# Nanobody substitutions at the surface of a DUF7344 domain

The target is a DUF7344 domain-containing protein from Halobacteriales, possibly just one domain of it. The binder, a nanobody, sits across two helical stretches and an adjoining loop, where charged and hydrophobic side chains mingle. Every structure and effect described here is computed, and none is measured.

Target sequence: MVDRLFEAMSNTQRRRVLVALLERDSREDVPIPEAVHTGEKTLTGLRREMHHSHLPKLEAMGYVRWDQDSQTVTRGPQFEEIAPLLQLLLTNEDALPDEFP

Starting nanobody: QVQLQESGGGLVQPGGSLRLSCAASGSISLLLHMGWYRQAPGKQREQVATIYRYSDPNYADSVKGRFTISRDNAKNTVYLQMNSLKPEDTAVYYCNAYYFGPGGPSEVSWGQGTQVTVSS

The two are predicted to dock like this:
């Protein structure tokens, strides 16, 4: 259980998706990769990485619902399992590396 | 318990500019986003612009290129720079904030609104 939380958090792109969901209303659709694109990767490259690796993994953990037709995510049925960890990290962001999330 | 104080509304000629401000005060553990909404007489409230902690700002199509949202994190204050104003921008503009309160889940607070009137 704890290992699953930290596995979800062990990649920058997954952290950005989870934070994007946290900072929005719980019903709001988040367009992926657009909402988390920082410019270091192309949108096309980031979309492939999201589709092949990160979104399937987060969906399997229950943290996101992924709508492949609209290319959006919403909070998954287990999002409340990881939300307290995200909140703890964000409220103590000054203790984290500047590059966080 | 969070209070939002809006300012900067008023009367302006078409093509003019206004800058709205909204300051959040009170017990905030973490401010997640702030935004501007507007409601014209007889219409539903619509989203204008939202600025997030991490994500890029989001704008309504009708204001893209004319309005800019910005934030001063030290002051928990959001600004809306409104350029090239049109009569269709006439509305009451409301600020909101989405945040973590002390020890609890996320909360939403709304301001009282500020009137913007664009008229020749």
């Amino acid at each position: 259980m704890v290992d699953r939380l930290f596995e979800a958090m062990s990649n920058t792109q997954r952290r950005r998706v989870l934070v994007a969901l946290l900072e929005r209303d719980s019903r709001e659709d988040v367009p992926i990769p657009e909402a988390v694109h920082t410019g270091e990767k192309t949108l096309t490259g980031l979309r492939r990485e999201m589709h092949h690796s990160h979104l399937p993994k987060l969906e399997a953990m229950g943290y996101v619902r992924w709508d492949q037709d609209s290319q959006t995510v919403t909070r998954g049925p287990q999002f409340e399992e990881i939300a307290p960890l995200l909140q703890l990290l964000l409220t103590n962001e000054d203790a984290l590396p500047d590059e966080f999330p | 318990q969070v209070q939002l104080q809006e300012s900067g509304g008023g009367l302006v000629q078409p093509g003019g500019s206004l800058r709205l401000s909204c300051a959040a005060s009170g017990s905030i553990s973490l401010l997640l986003h702030m935004g501007w909404y507007r409601q014209a007489p007889g219409k539903q409230r619509e989203q204008v612009a939202t600025i997030y902690r991490y994500s890029d700002p989001n704008y309504a199509d009708s204001v893209k290129g004319r309005f800019t949202i910005s934030r001063d994190n030290a002051k928990n204050t959001v600004y809306l720079q409104m350029n090239s104003l049109k009569p269709e921008d006439t509305a009451v503009y409301y600020c909101n904030a989405y945040y973590f309160g002390p020890g609890g889940p996320s909360e939403v607070s709304w301001g009282q609104g500020t009137q913007v009137t664009v008229s020749s």

Numbering runs sequentially along each chain rather than by an antibody scheme. Substitutions are always in the binder, and each variant is built from, and compared with, the best design so far.

## The surface around target E23 and R24

The first variant combines L to Q at position 32, Y to R at 54 and G to Q at 104. Binder L32 rests on target E23, and G104 grazes target Q87. Binder Y54 lies against target V19, E23, L90, E93 and P101, hydrogen-bonding to E93 and, through its backbone, to E23. The variant ranks far worse and cannot be placed reliably. Losing that well-connected ring is a plausible cause, though nothing isolates it.

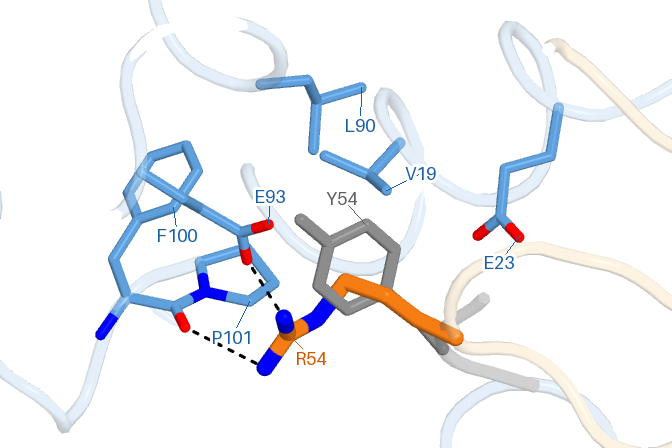
Y to R at position 54 near target V19, E23, L90 and E93, with the old side chain gray, the new one orange and target residues blue. Dashes in these pictures mark polar contacts in a single prediction; the text follows the consensus of the predictions, so the two can differ.

Next come L to M at position 30 and Y to N at 98. Binder L30 contacts target L90, while Y98 lies on target E23 and R24 and hydrogen-bonds to R75 and the R24 backbone. Predicted affinity decreases. M30 adds target T91, but N98 only brushes D25, probably being too short to replace the tyrosine.

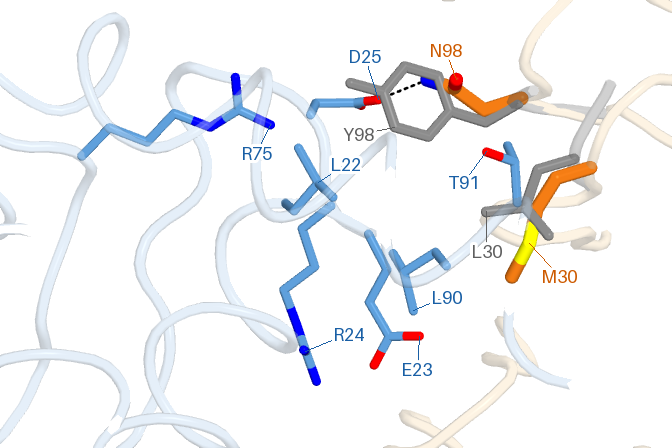
Y to N at 98 and L to M at 30, with target R24, D25, R75 and L90.

Y to Q at position 54 replaces the ring on target V19 and L90, and S to D at 55 replaces a serine that hydrogen-bonds to target E23 and R24. The pair is predicted to impair binding severely. Q54 merely skims target P101, and D55 finds no lasting partner. Binder R53 trades its backbone bond to E23 for a salt bridge. A carboxylate at 55 may sit poorly beside that glutamate.

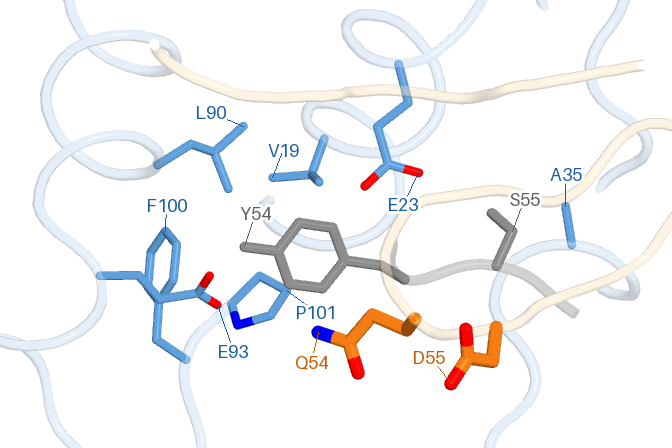
Y to Q at 54 and S to D at 55, with target V19, E23, L90 and E93.

Another variant carries L to M at position 32, Y to F at 52 and Y to L at 98. All three original residues touch target E23; Y52 also meets R24 and hydrogen-bonds to E28, while Y98 bonds to R24 and R75. It ranks worse. M32 gains target L22 and L90, but F52 and L98 keep only their packing, which suggests that the lost hydrogen bonds matter.

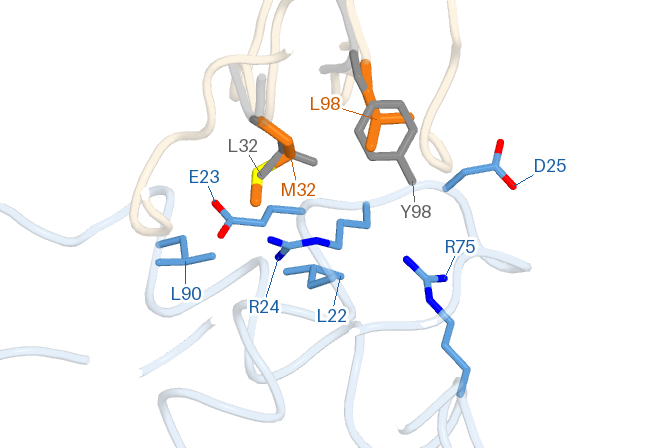
Y to L at 98 and L to M at 32, with target L22, E23, R24 and R75.

Y to F at position 54 removes the hydroxyl from a residue bonded to target E93. With it come Y to N at 98, over target R24, and F to W at 100, which lies on target L22 and Q87. Predicted affinity decreases sharply, and no dependable pose emerges. Lost polar bonds and the bulkier tryptophan could each contribute.

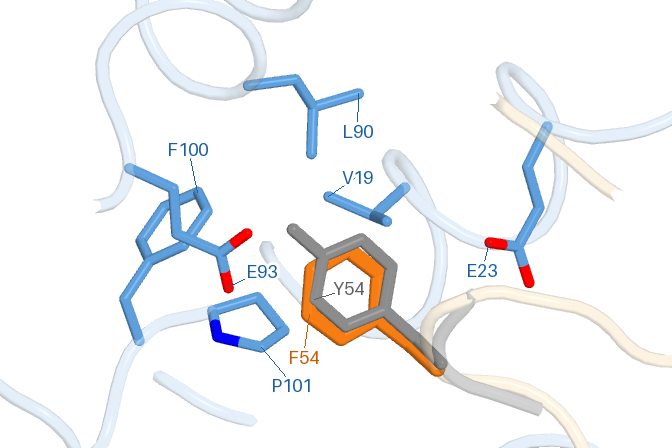
Y to F at 54, with target V19, E23, L90 and E93.

L to I at position 32, S to R at 55 and F to Y at 100 alter residues that touch target E23, E23 and R24, and L22 and Q87, respectively. The set is predicted to diminish binding greatly, leaving the placement uncertain. Arginine may be too large for the serine's spot, or repelled by target R24.

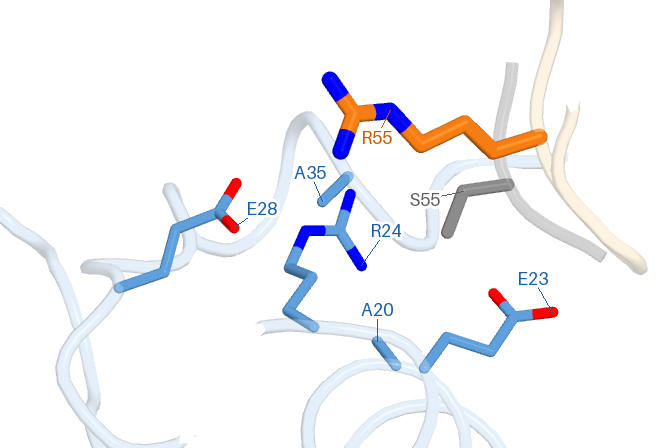
S to R at 55, with target A20, E23, R24 and E28.

The next variant has S to R at position 29, Y to W at 52 and Y to L at 54. Binder S29 hardly reaches target T91, whereas the tyrosines flank target E23 and bond to E28 and E93. It ranks far worse, with no trustworthy arrangement. Neither W52 nor L54 offers a hydroxyl to those glutamates, which may be part of the reason.

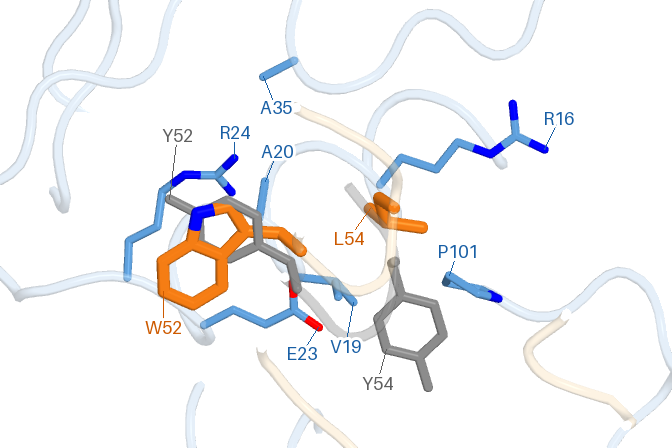
Y to L at 54 and Y to W at 52, with target V19, E23, R24 and P101.

## The helix bearing target Q87 and L90, and the loop at D25

Y to F at position 52, which bonds to target E28, joins F to D at 100, on target L22 and Q87, and G to N at 104, at the edge of Q87. Predicted affinity decreases. F52 loses the E28 bond, D100 gives up packing for a hydrogen bond to Q87, and N104 has no stable contact. Binder Y98 also loses its bond to target R75. The new bond apparently cannot offset these losses.

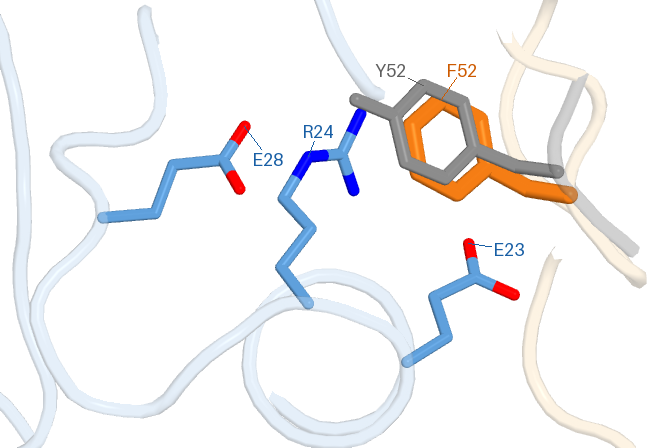
Y to F at 52, with target E23, R24 and E28.

L to P at position 30 changes the contact with target L90, and Y to D at 98 the one with R24 and R75. Together they are predicted to impair binding heavily, and the pose is unresolved. Proline may distort CDR1, and aspartate would bring negative charge near target E23 and D25.

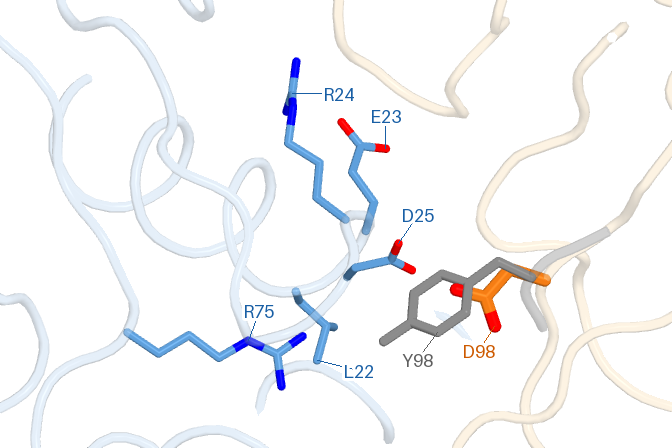
Y to D at 98, with target E23, R24, D25 and R75.

S to Y at position 29, just touching target T91, is paired with L to I at 32, on target E23. This variant ranks far worse and has no convincing docked position. The sparse original contacts do not explain so large an effect.

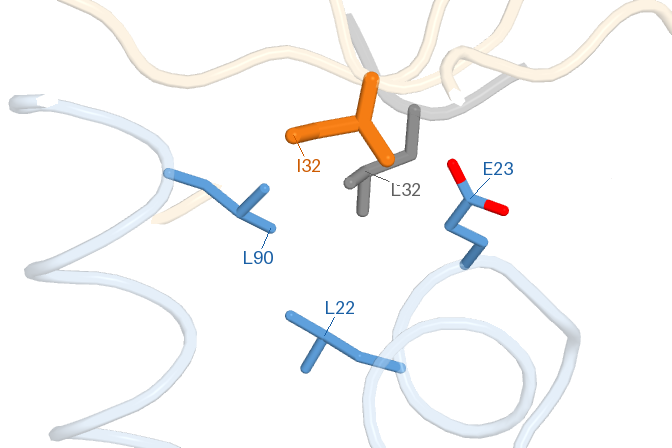
L to I at 32, with target L22, E23 and L90.

Y to R at position 98 replaces the ring that lies on target E23 and R24 and bonds to R75, while S to A at 106 changes a residue with no regular target contact. The pair is predicted to improve binding and becomes the best design so far. R98 keeps the hydrogen bond to the R24 backbone and lies along R24 and D25, and binder G104 gains a backbone bond to target Q87. Arginine's reach and charge may suit acidic D25 despite the nearby positive R75. A106 still has no steady contact, but an indirect contribution remains possible.

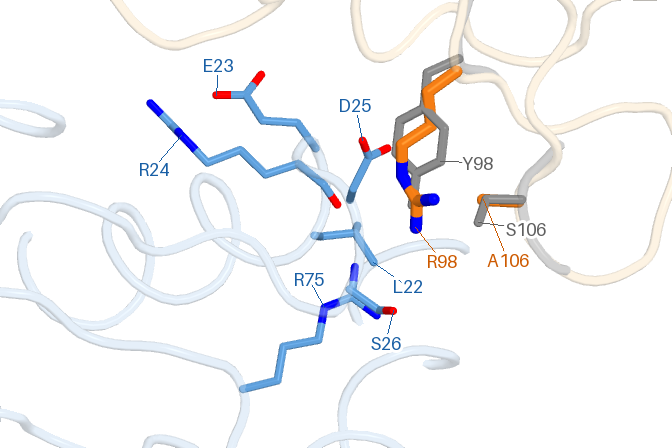
Y to R at 98 and S to A at 106, with target R24, D25, S26 and R75.

With R98 and A106 carried forward, the next substitutions are L to Y at position 32, Y to K at 52 and F to Y at 100. The old residues meet target E23, the E23, R24 and E28 cluster, and L22 and Q87, respectively. Predicted affinity decreases steeply, and no pose is credible. Crowding at 32 or the loss of the ring at 52 could be responsible.

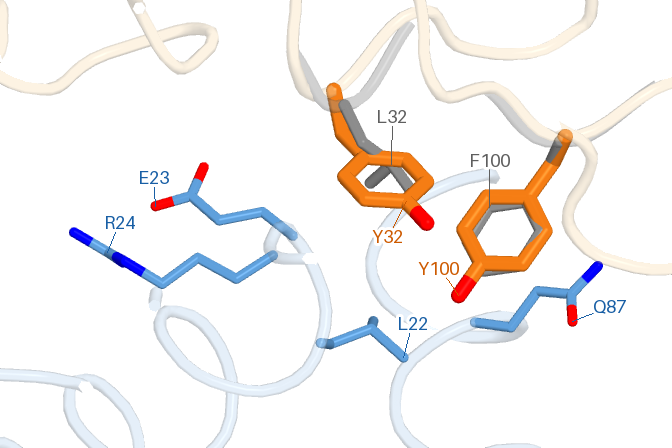
F to Y at 100 and L to Y at 32, laid onto the earlier design's pose, with target L22, E23, R24 and Q87.

S to P at position 29 affects a faint contact with target T91, and G to R at 104 a backbone bond to target Q87. The variant ranks far worse. P29 has no persistent contact, R104 only grazes Q87, and binder H33 loses its packing against target R24. Both substitutions restrict the backbone, so altered loop shapes are a possible explanation.

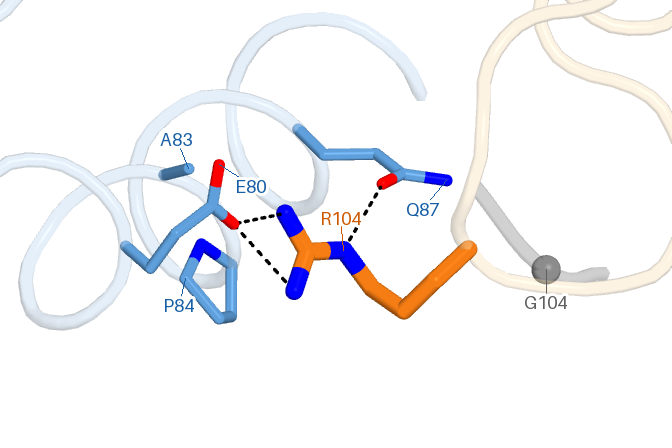
G to R at 104, with target E80, A83, P84 and Q87.

## CDR2 and the contacts near target T91

L to V at position 30 comes with R to K at 53 and D to G at 56. Binder L30 lies on target L90, R53 makes a salt bridge with E93 and a backbone bond to E23, and D56 has no lasting contact. The combination is predicted to boost binding, and all three are carried forward. V30 touches L90 and T91, K53 keeps only the backbone bond, and G56 brushes target R24 and A35. Binder Y52, S55 and F100 gain packing on target E28, A35 and T91, respectively. Smaller side chains may let the loops settle closer, though no single substitution can be credited.

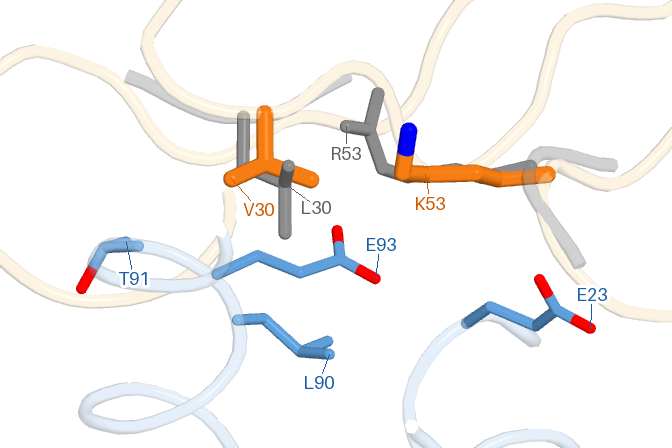
R to K at 53 and L to V at 30, with target E23, L90, T91 and E93.

N to E at position 58 changes a residue that skims target E28, and F to I at 100 one that covers target L22, Q87 and T91. Predicted affinity decreases. E58 forms a salt bridge with target R24, but I100 loses L22 and binder G104 loses its bond to Q87. Isoleucine probably fills this space less well than the ring.

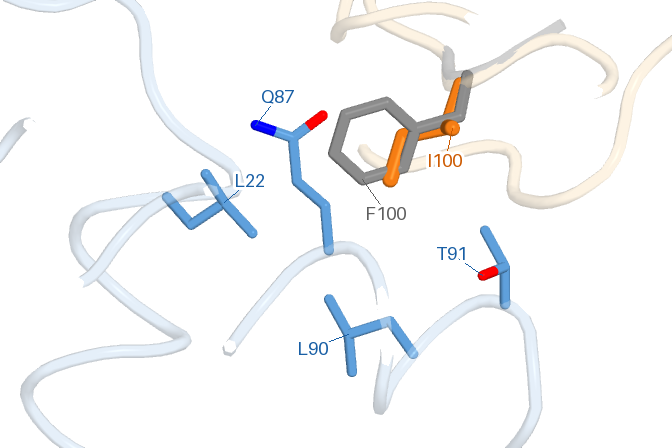
F to I at 100, with target L22, Q87, L90 and T91.

F to I at position 100, on that same patch, is also combined with Y to T at 54, where the tyrosine spans target V19, E23, L90, E93 and P101. The variant ranks worse. T54 contacts only E23, I100 again misses L22, and binder K53 and S55 lose their backbone bonds to E23. New hydrogen bonds from binder R98 and A106 seem insufficient to replace the two rings.

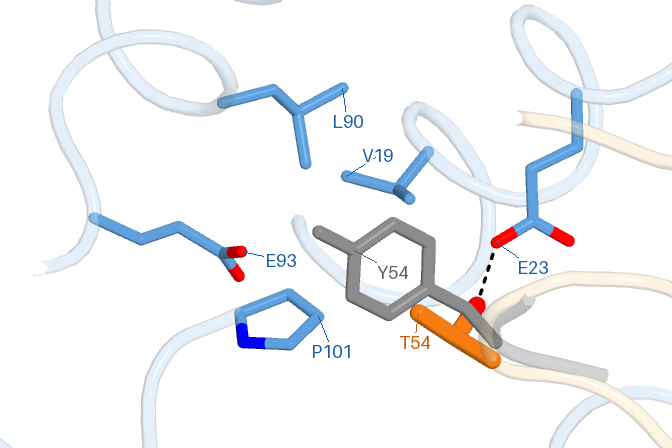
Y to T at 54, with target V19, E23, L90, E93 and P101.

## What the target wants

The best design overall carries V30, K53, G56, R98 and A106. It ranks far better than the start, and its interface is modelled with confidence.

Final nanobody: QVQLQESGGGLVQPGGSLRLSCAASGSISVLLHMGWYRQAPGKQREQVATIYKYSGPNYADSVKGRFTISRDNAKNTVYLQMNSLKPEDTAVYYCNARYFGPGGPAEVSWGQGTQVTVSS

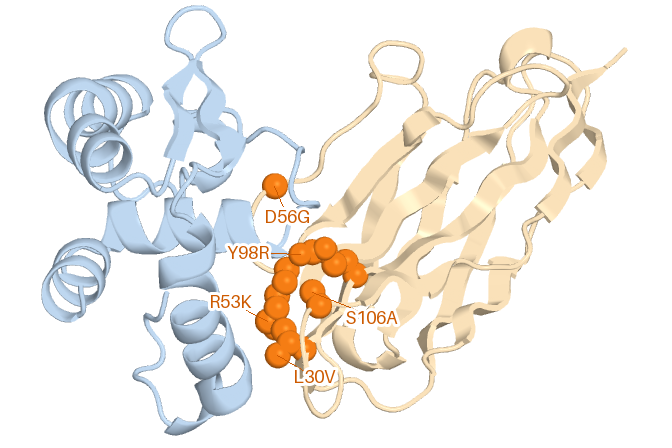
The final complex, with the target pale blue, the binder pale orange and side chains that differ from the start as orange spheres.

The predictions favor a binder that surrounds target E23 and R24 with hydrogen bonds, here from H33, the backbone of positions 53 to 55 and the small polar S55. They favor tyrosine at 52 and 54, combining ring packing with bonds to target E28 and E93. Position 98 suits a long, positive arginine, which in the final model bonds to the R24 backbone and forms a salt bridge with D25. Along the helix bearing target Q87 and T91, the preferred residues are a compact hydrophobe at 30, phenylalanine at 100 and glycine at 104.

The predictions disfavor replacing Y52, Y54 or F100, putting charge at 55, shortening residue 98, enlarging G104, or disturbing S29 and L32. These cautions all come from combined substitutions, so each is provisional. A salt bridge alone is a poor guide: the best design gives one up at 53, while a variant that adds one at 58 ranks worse.